# Swaps in a minibinder against a Clostridium ferredoxin-type protein

The target is a 4Fe-4S ferredoxin-type domain-containing protein from an unclassified Clostridium.

Target sequence: MSKSKQKSYGDAKVICPYYDSQETVQINCAPAVYDSSGLRVVFRSKVKKDEHMRSFCTSYCWKGCPLAQLHDDA

Starting binder sequence: GPPALPALPGDIYFELVQPIGKRVFLIVVDDDPNAPEPEGASDYEERLRRAEAAGRPPIIRALRFARRLHRIVGKLIFVFDASERRWLATLR

All structures and binding effects described here were computed, not measured.

## Y to F at position 13 and I to W at position 72

This mutant came out far behind the starting design in the prediction. Binder F13 kept its backbone hydrogen bond with target V42 but lost the bond that tyrosine had made to target R44. On the binder's second helix, I72 had packed against target P66, Q69 and L70, whereas the bulkier tryptophan retained only Q69. Either swap could have been responsible.

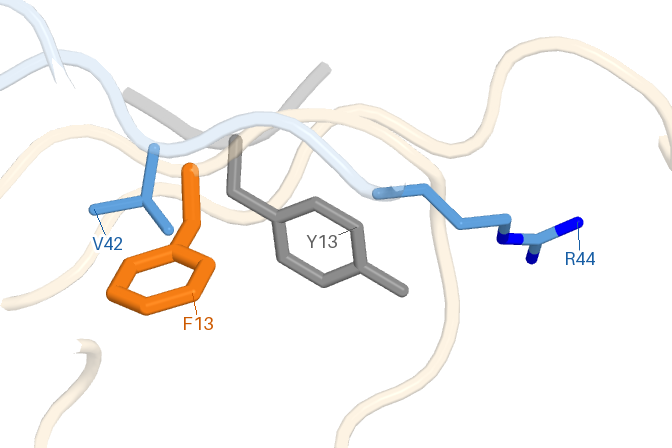
Y to F at position 13 beside target V42 and R44, with the old side chain gray, the new one orange and target residues blue. The close-ups each come from a single predicted structure, whose polar contacts are dashed; some don't hold up in repeat predictions, and the text doesn't count them.

## F to S at position 65

Predicted binding was greatly reduced. The binder's F65, also on the second helix, had rested against target L39 and L70, while serine only grazed target V33. A small polar side chain probably could not cover this hydrophobic patch.

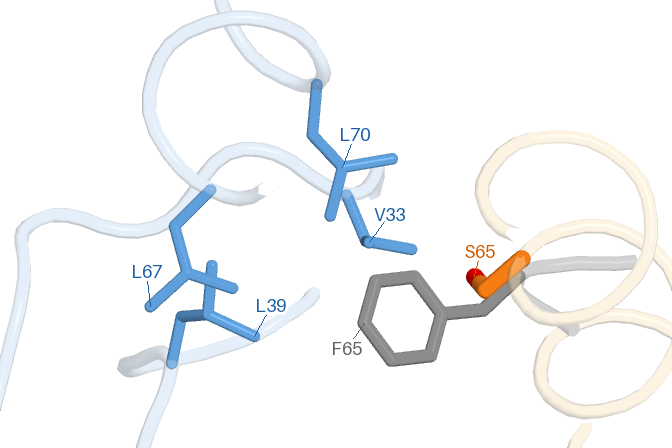
F to S at position 65, with target V33, L39, L67 and L70.

## D to N at position 11

The mutant was predicted to bind worse. In a binder loop, D11 had paired backbones with target R44 and packed against target K48. Asparagine hydrogen-bonded to R44 but left K48. Removing a negative charge near these basic residues may have weakened the attraction.

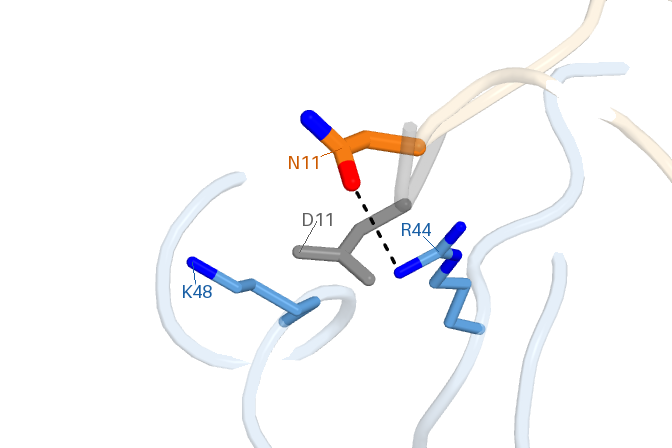
D to N at position 11, with target R44 and K48.

## L to H at position 16 and F to H at position 65

By the model, this mutant was far less likely to bind. L16, on the binder's first strand, had contacted target V33 and S36, and F65 had covered target L39 and L70. The mutant could not be placed reliably, so its contacts were unknown. Making both hydrophobic positions more polar was a plausible cause.

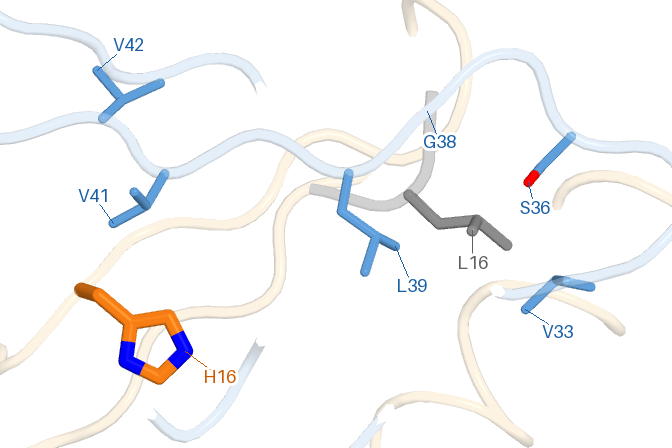
L to H at position 16, overlaid on the earlier pose, with target residues including V33, S36 and L39.

## F to N at position 65

This swap was predicted to be deleterious. Asparagine merely brushed target V33 and L70, where phenylalanine had packed against L39 and L70. As with serine, a polar group seemed a poor match for the patch.

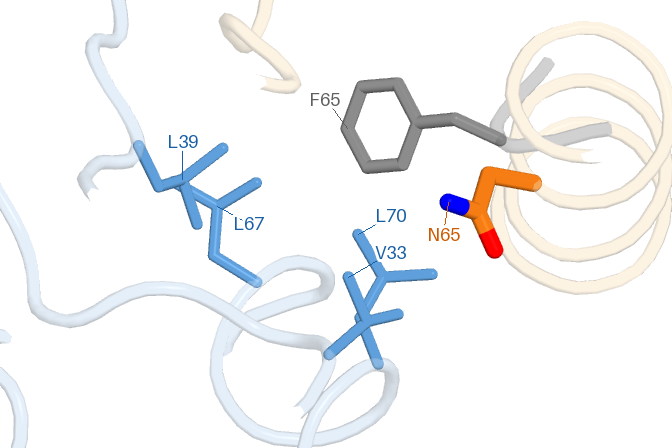
F to N at position 65, with target V33, L39, L67 and L70.

## L to N at position 8 and F to E at position 25

The pair came out behind in the prediction. Binder loop residue L8 had hydrogen-bonded to target R44 through its backbone, and asparagine also bonded to R44. On the binder's second strand, glutamate lost the faint contact of F25 with target V42. These modest changes did not clearly explain the result.

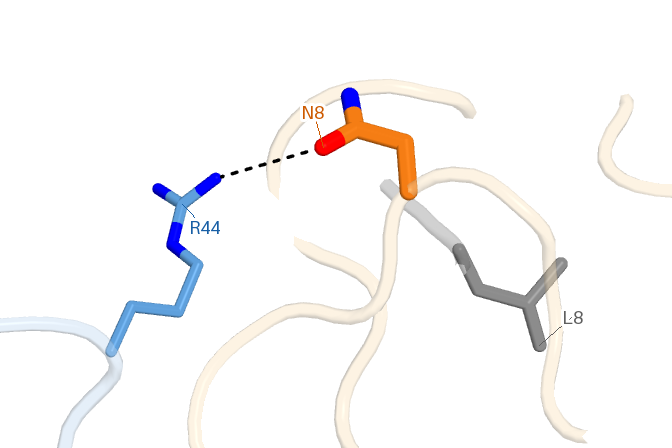
L to N at position 8, with target R44.

## L to P at position 8

Predicted binding was reduced. Proline preserved the backbone bond to target R44, but binder P3, Y13 and F14 lost contacts with target V42, R44 and P66, respectively. The rigid ring may have disturbed the loop, although the same losses accompanied the previous mutant.

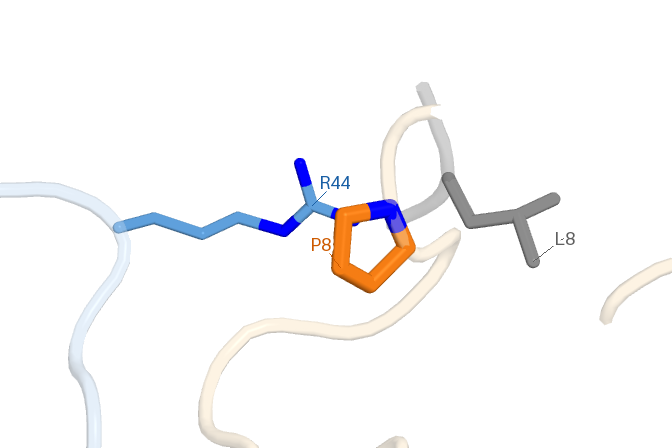
L to P at position 8, with target R44 and the old binder overlaid on the new pose.

## L to E at position 5

This mutant was predicted to bind worse. Neither residue at this binder loop position touched the target consistently. The contacts of binder P3, Y13 and F14 were lost again, with no evident local cause.

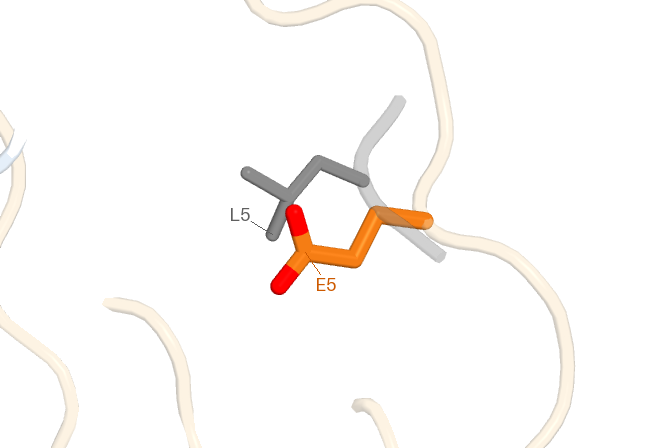
L to E at position 5, with the old binder overlaid on the new pose and no target residue close enough to draw.

## D to L at position 11 and E to K at position 15

Together, the swaps were predicted to be strongly deleterious. E15, on the binder's first strand, had formed a salt bridge and a backbone hydrogen bond with target R40, while binder D11 had paired with target R44. The pose shifted, leaving both replacements with only glancing contacts. Repulsion between lysine and R40 may have contributed, as may the loss of the aspartate.

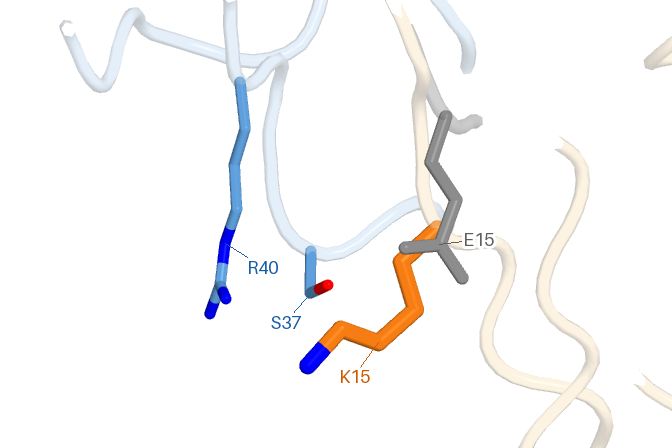
E to K at position 15, with target S37 and R40 and the old binder overlaid on the new pose.

## E to A at position 15

This mutant came out ahead of the starting design in the prediction. Alanine gave up the salt bridge, and its backbone paired with target V42 in place of R40, so the binder strand had slid along the target strand. Binder F14 now packed against target F43, and binder L16 against target L39 and V41, while binder D11 lost its earlier contacts.

The new hydrophobic packing probably outweighed the lost charge pair. A small neutral residue may have allowed an alignment that the charged ones did not favor. This mutant became the running best.

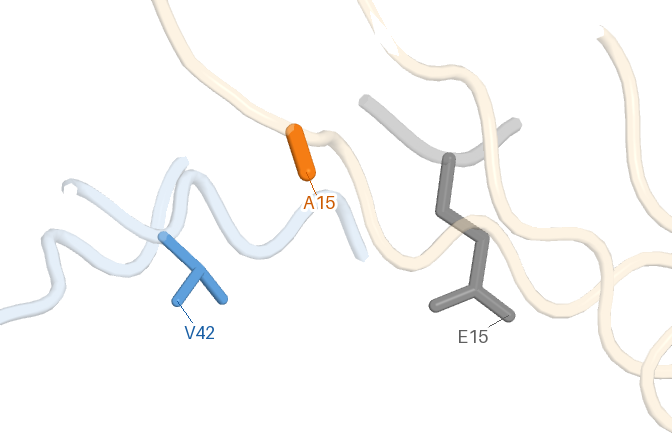
E to A at position 15, with target V42 and the old binder overlaid on the new pose.

## R to E at position 61 and R to M at position 68

Relative to the new running best, predicted binding was reduced. On the binder's second helix, R61 had packed against target V33 and Y34, but glutamate scarcely reached V33. Methionine kept the packing of binder R68 against target L70, yet lost the hydrogen bond to its backbone and the contact with target D73. Arginine's reach and charge may have mattered at either site.

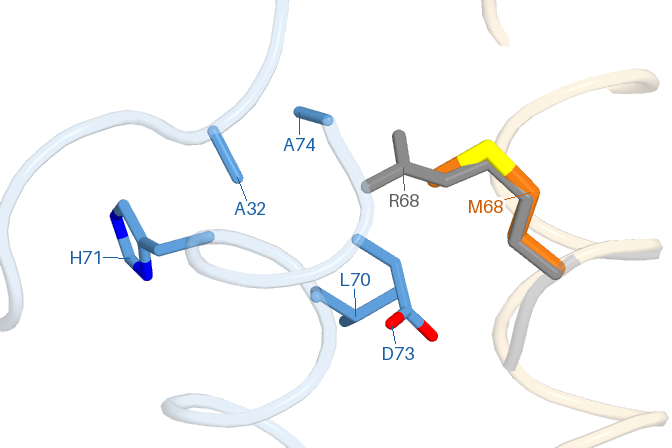
R to M at position 68, with target residues including L70 and D73.

## Q to D at position 18 and R to Y at position 61

The mutant fell far behind in the prediction. Binder strand residue Q18 had packed against target V33 and hydrogen-bonded to S36, whereas aspartate only grazed S37. Tyrosine lost the packing of binder R61 against target V33 and Y34, just brushing D35. Binder Y13 replaced A15 as the partner of target V42, suggesting that the strand had slipped back to its original alignment.

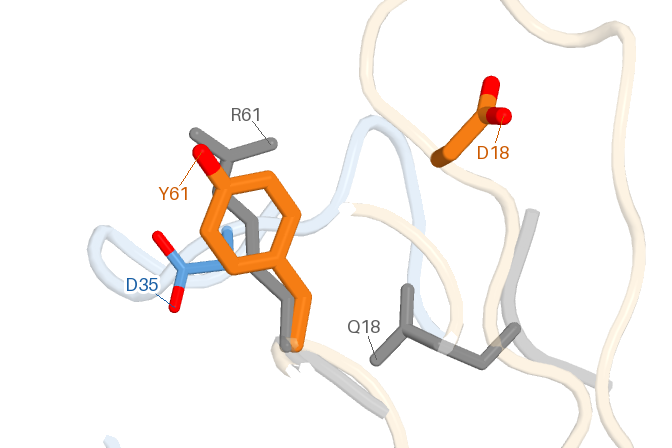
Q to D at position 18 and R to Y at position 61, with target D35 and the old binder overlaid on the new pose.

## I to V at position 20 and V to A at position 73

These swaps made binding much less likely, by the model. On the binder's first strand, I20 had packed against target V33, but the shorter valine only skimmed D35. Alanine on the helix still contacted target P66, as valine had. Binder F14, A15 and L16 lost contacts gained when the strand slid, so trimming one or both side chains may have undermined that alignment.

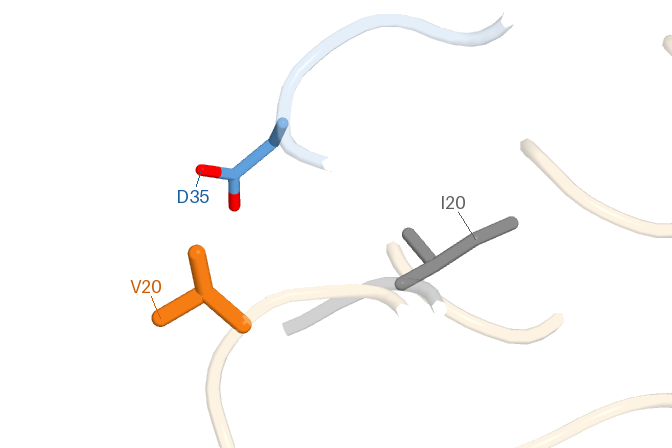
I to V at position 20, with target D35 and the old binder overlaid on the new pose.

## Q to F at position 18 and P to R at position 19

This mutant was predicted to bind better. Binder F18 packed against target L39, replacing glutamine's contacts with V33 and S36. Binder P19 had made a backbone bond to target S36, whereas arginine packed against S37 and paired backbones with it.

Unlike proline, arginine has a backbone NH, which may have helped extend the strand pairing, and phenylalanine suited a leucine neighbor. Neither swap was tested alone. Both joined A15 in the running best.

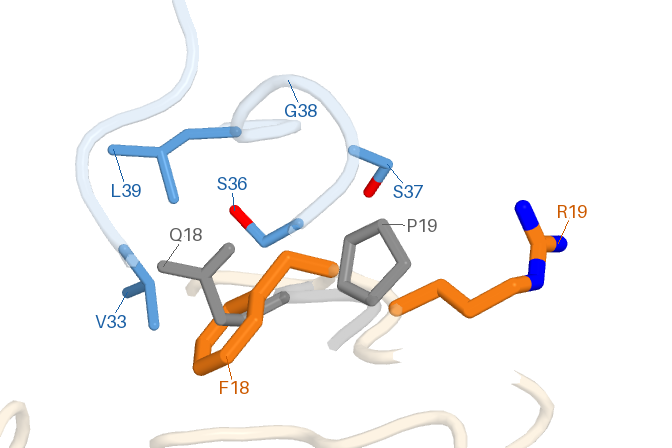
Q to F at position 18 and P to R at position 19, with target V33, S36, S37, G38 and L39.

## L to M at position 5

Predicted binding was essentially unchanged. Like leucine, methionine in this binder loop had no lasting contact with the target. The swap was not kept.

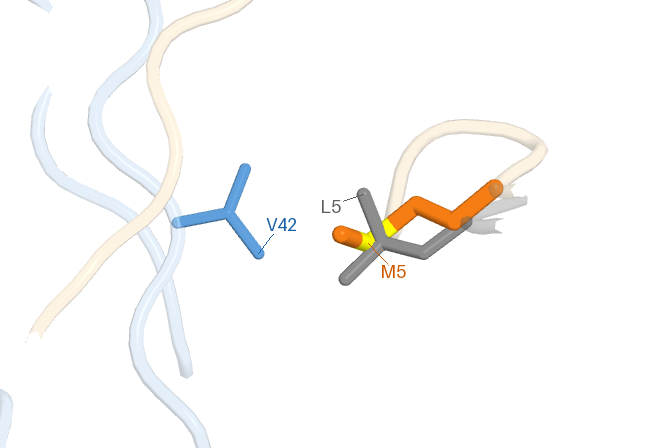
L to M at position 5, with target V42.

## F to L at position 65

The swap was predicted to be about neutral and was not carried forward. Binder F65 had by now covered target A32, V33, L39 and L70, and leucine retained V33 and L70. Although the polar replacements had been tested in the starting design, the comparison suggested that hydrophobic bulk mattered more than an aromatic ring.

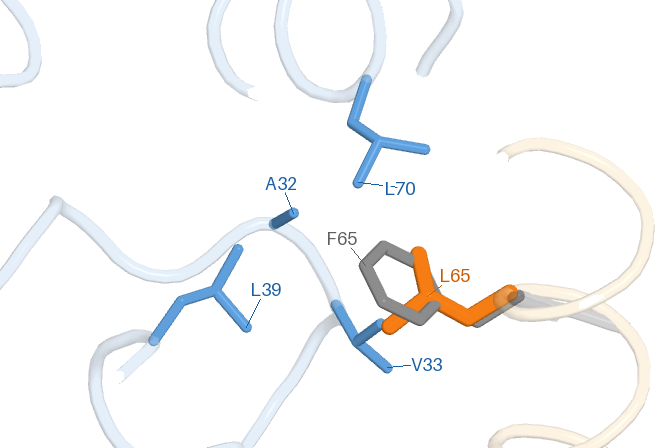
F to L at position 65, with target A32, V33, L39 and L70.

## I to R at position 20

This mutant was predicted to bind far worse. Arginine lost the packing of binder I20 against target V33 and found no stable partner. The pose shifted, with binder Y13 again displacing A15 opposite target V42. Isoleucine had probably helped hold the strand in its newer alignment.

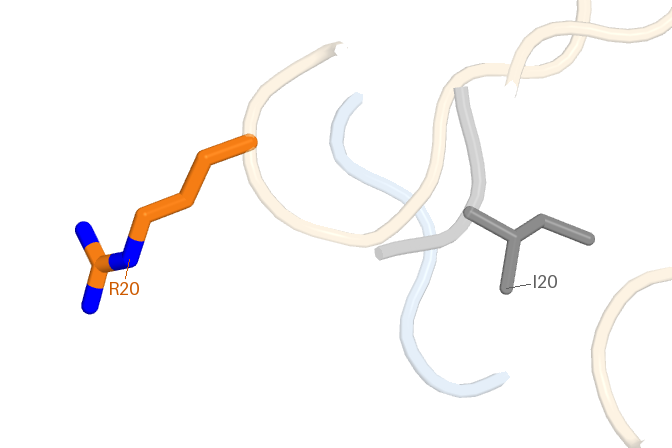
I to R at position 20, with the old binder overlaid on the new pose and no target residue close enough to draw.

## The final design

The best design combined E to A at position 15, Q to F at position 18 and P to R at position 19. It came out far ahead of the start in the prediction, with a confidently modelled interface.

Final binder sequence: GPPALPALPGDIYFALVFRIGKRVFLIVVDDDPNAPEPEGASDYEERLRRAEAAGRPPIIRALRFARRLHRIVGKLIFVFDASERRWLATLR

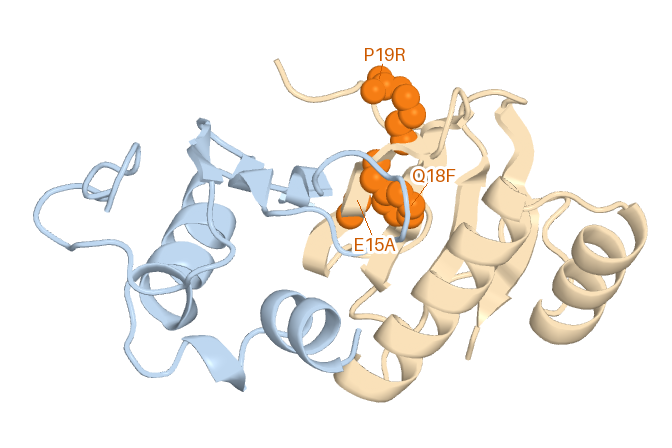
The final complex, with the target pale blue, the binder pale orange and the side chains that differ from the start as orange spheres.

## What the predictions favor

The predictions favored a binder strand paired with the target's backbone, with binder A15, V17 and R19 opposite target V42, R40 and S37. Small, neutral alanine suited position 15, and a residue with a backbone NH appeared to suit position 19. Hydrophobic side chains flanked this pairing: binder F14 on target V41 and F43, L16 on V41 and L67, F18 on L39, and I20 on V33.

On the binder helix, position 65 needed a sizable hydrophobic residue, either phenylalanine or leucine. Binder L69, I72 and V73 covered the target helix around P66 and L70, and binder R61 lay against target Y34. Salt bridges joined binder D11 to target R44 and binder R68 to target D73.

The predictions argued against polar residues at position 65, arginine at 20, asparagine at 11, proline at 8 and glutamate at 5. Paired swaps also cautioned, less decisively, against enlarging I72, shortening I20 or V73, and replacing the helix arginines. A salt bridge was not always worth keeping, since giving up the one at position 15 improved predicted binding.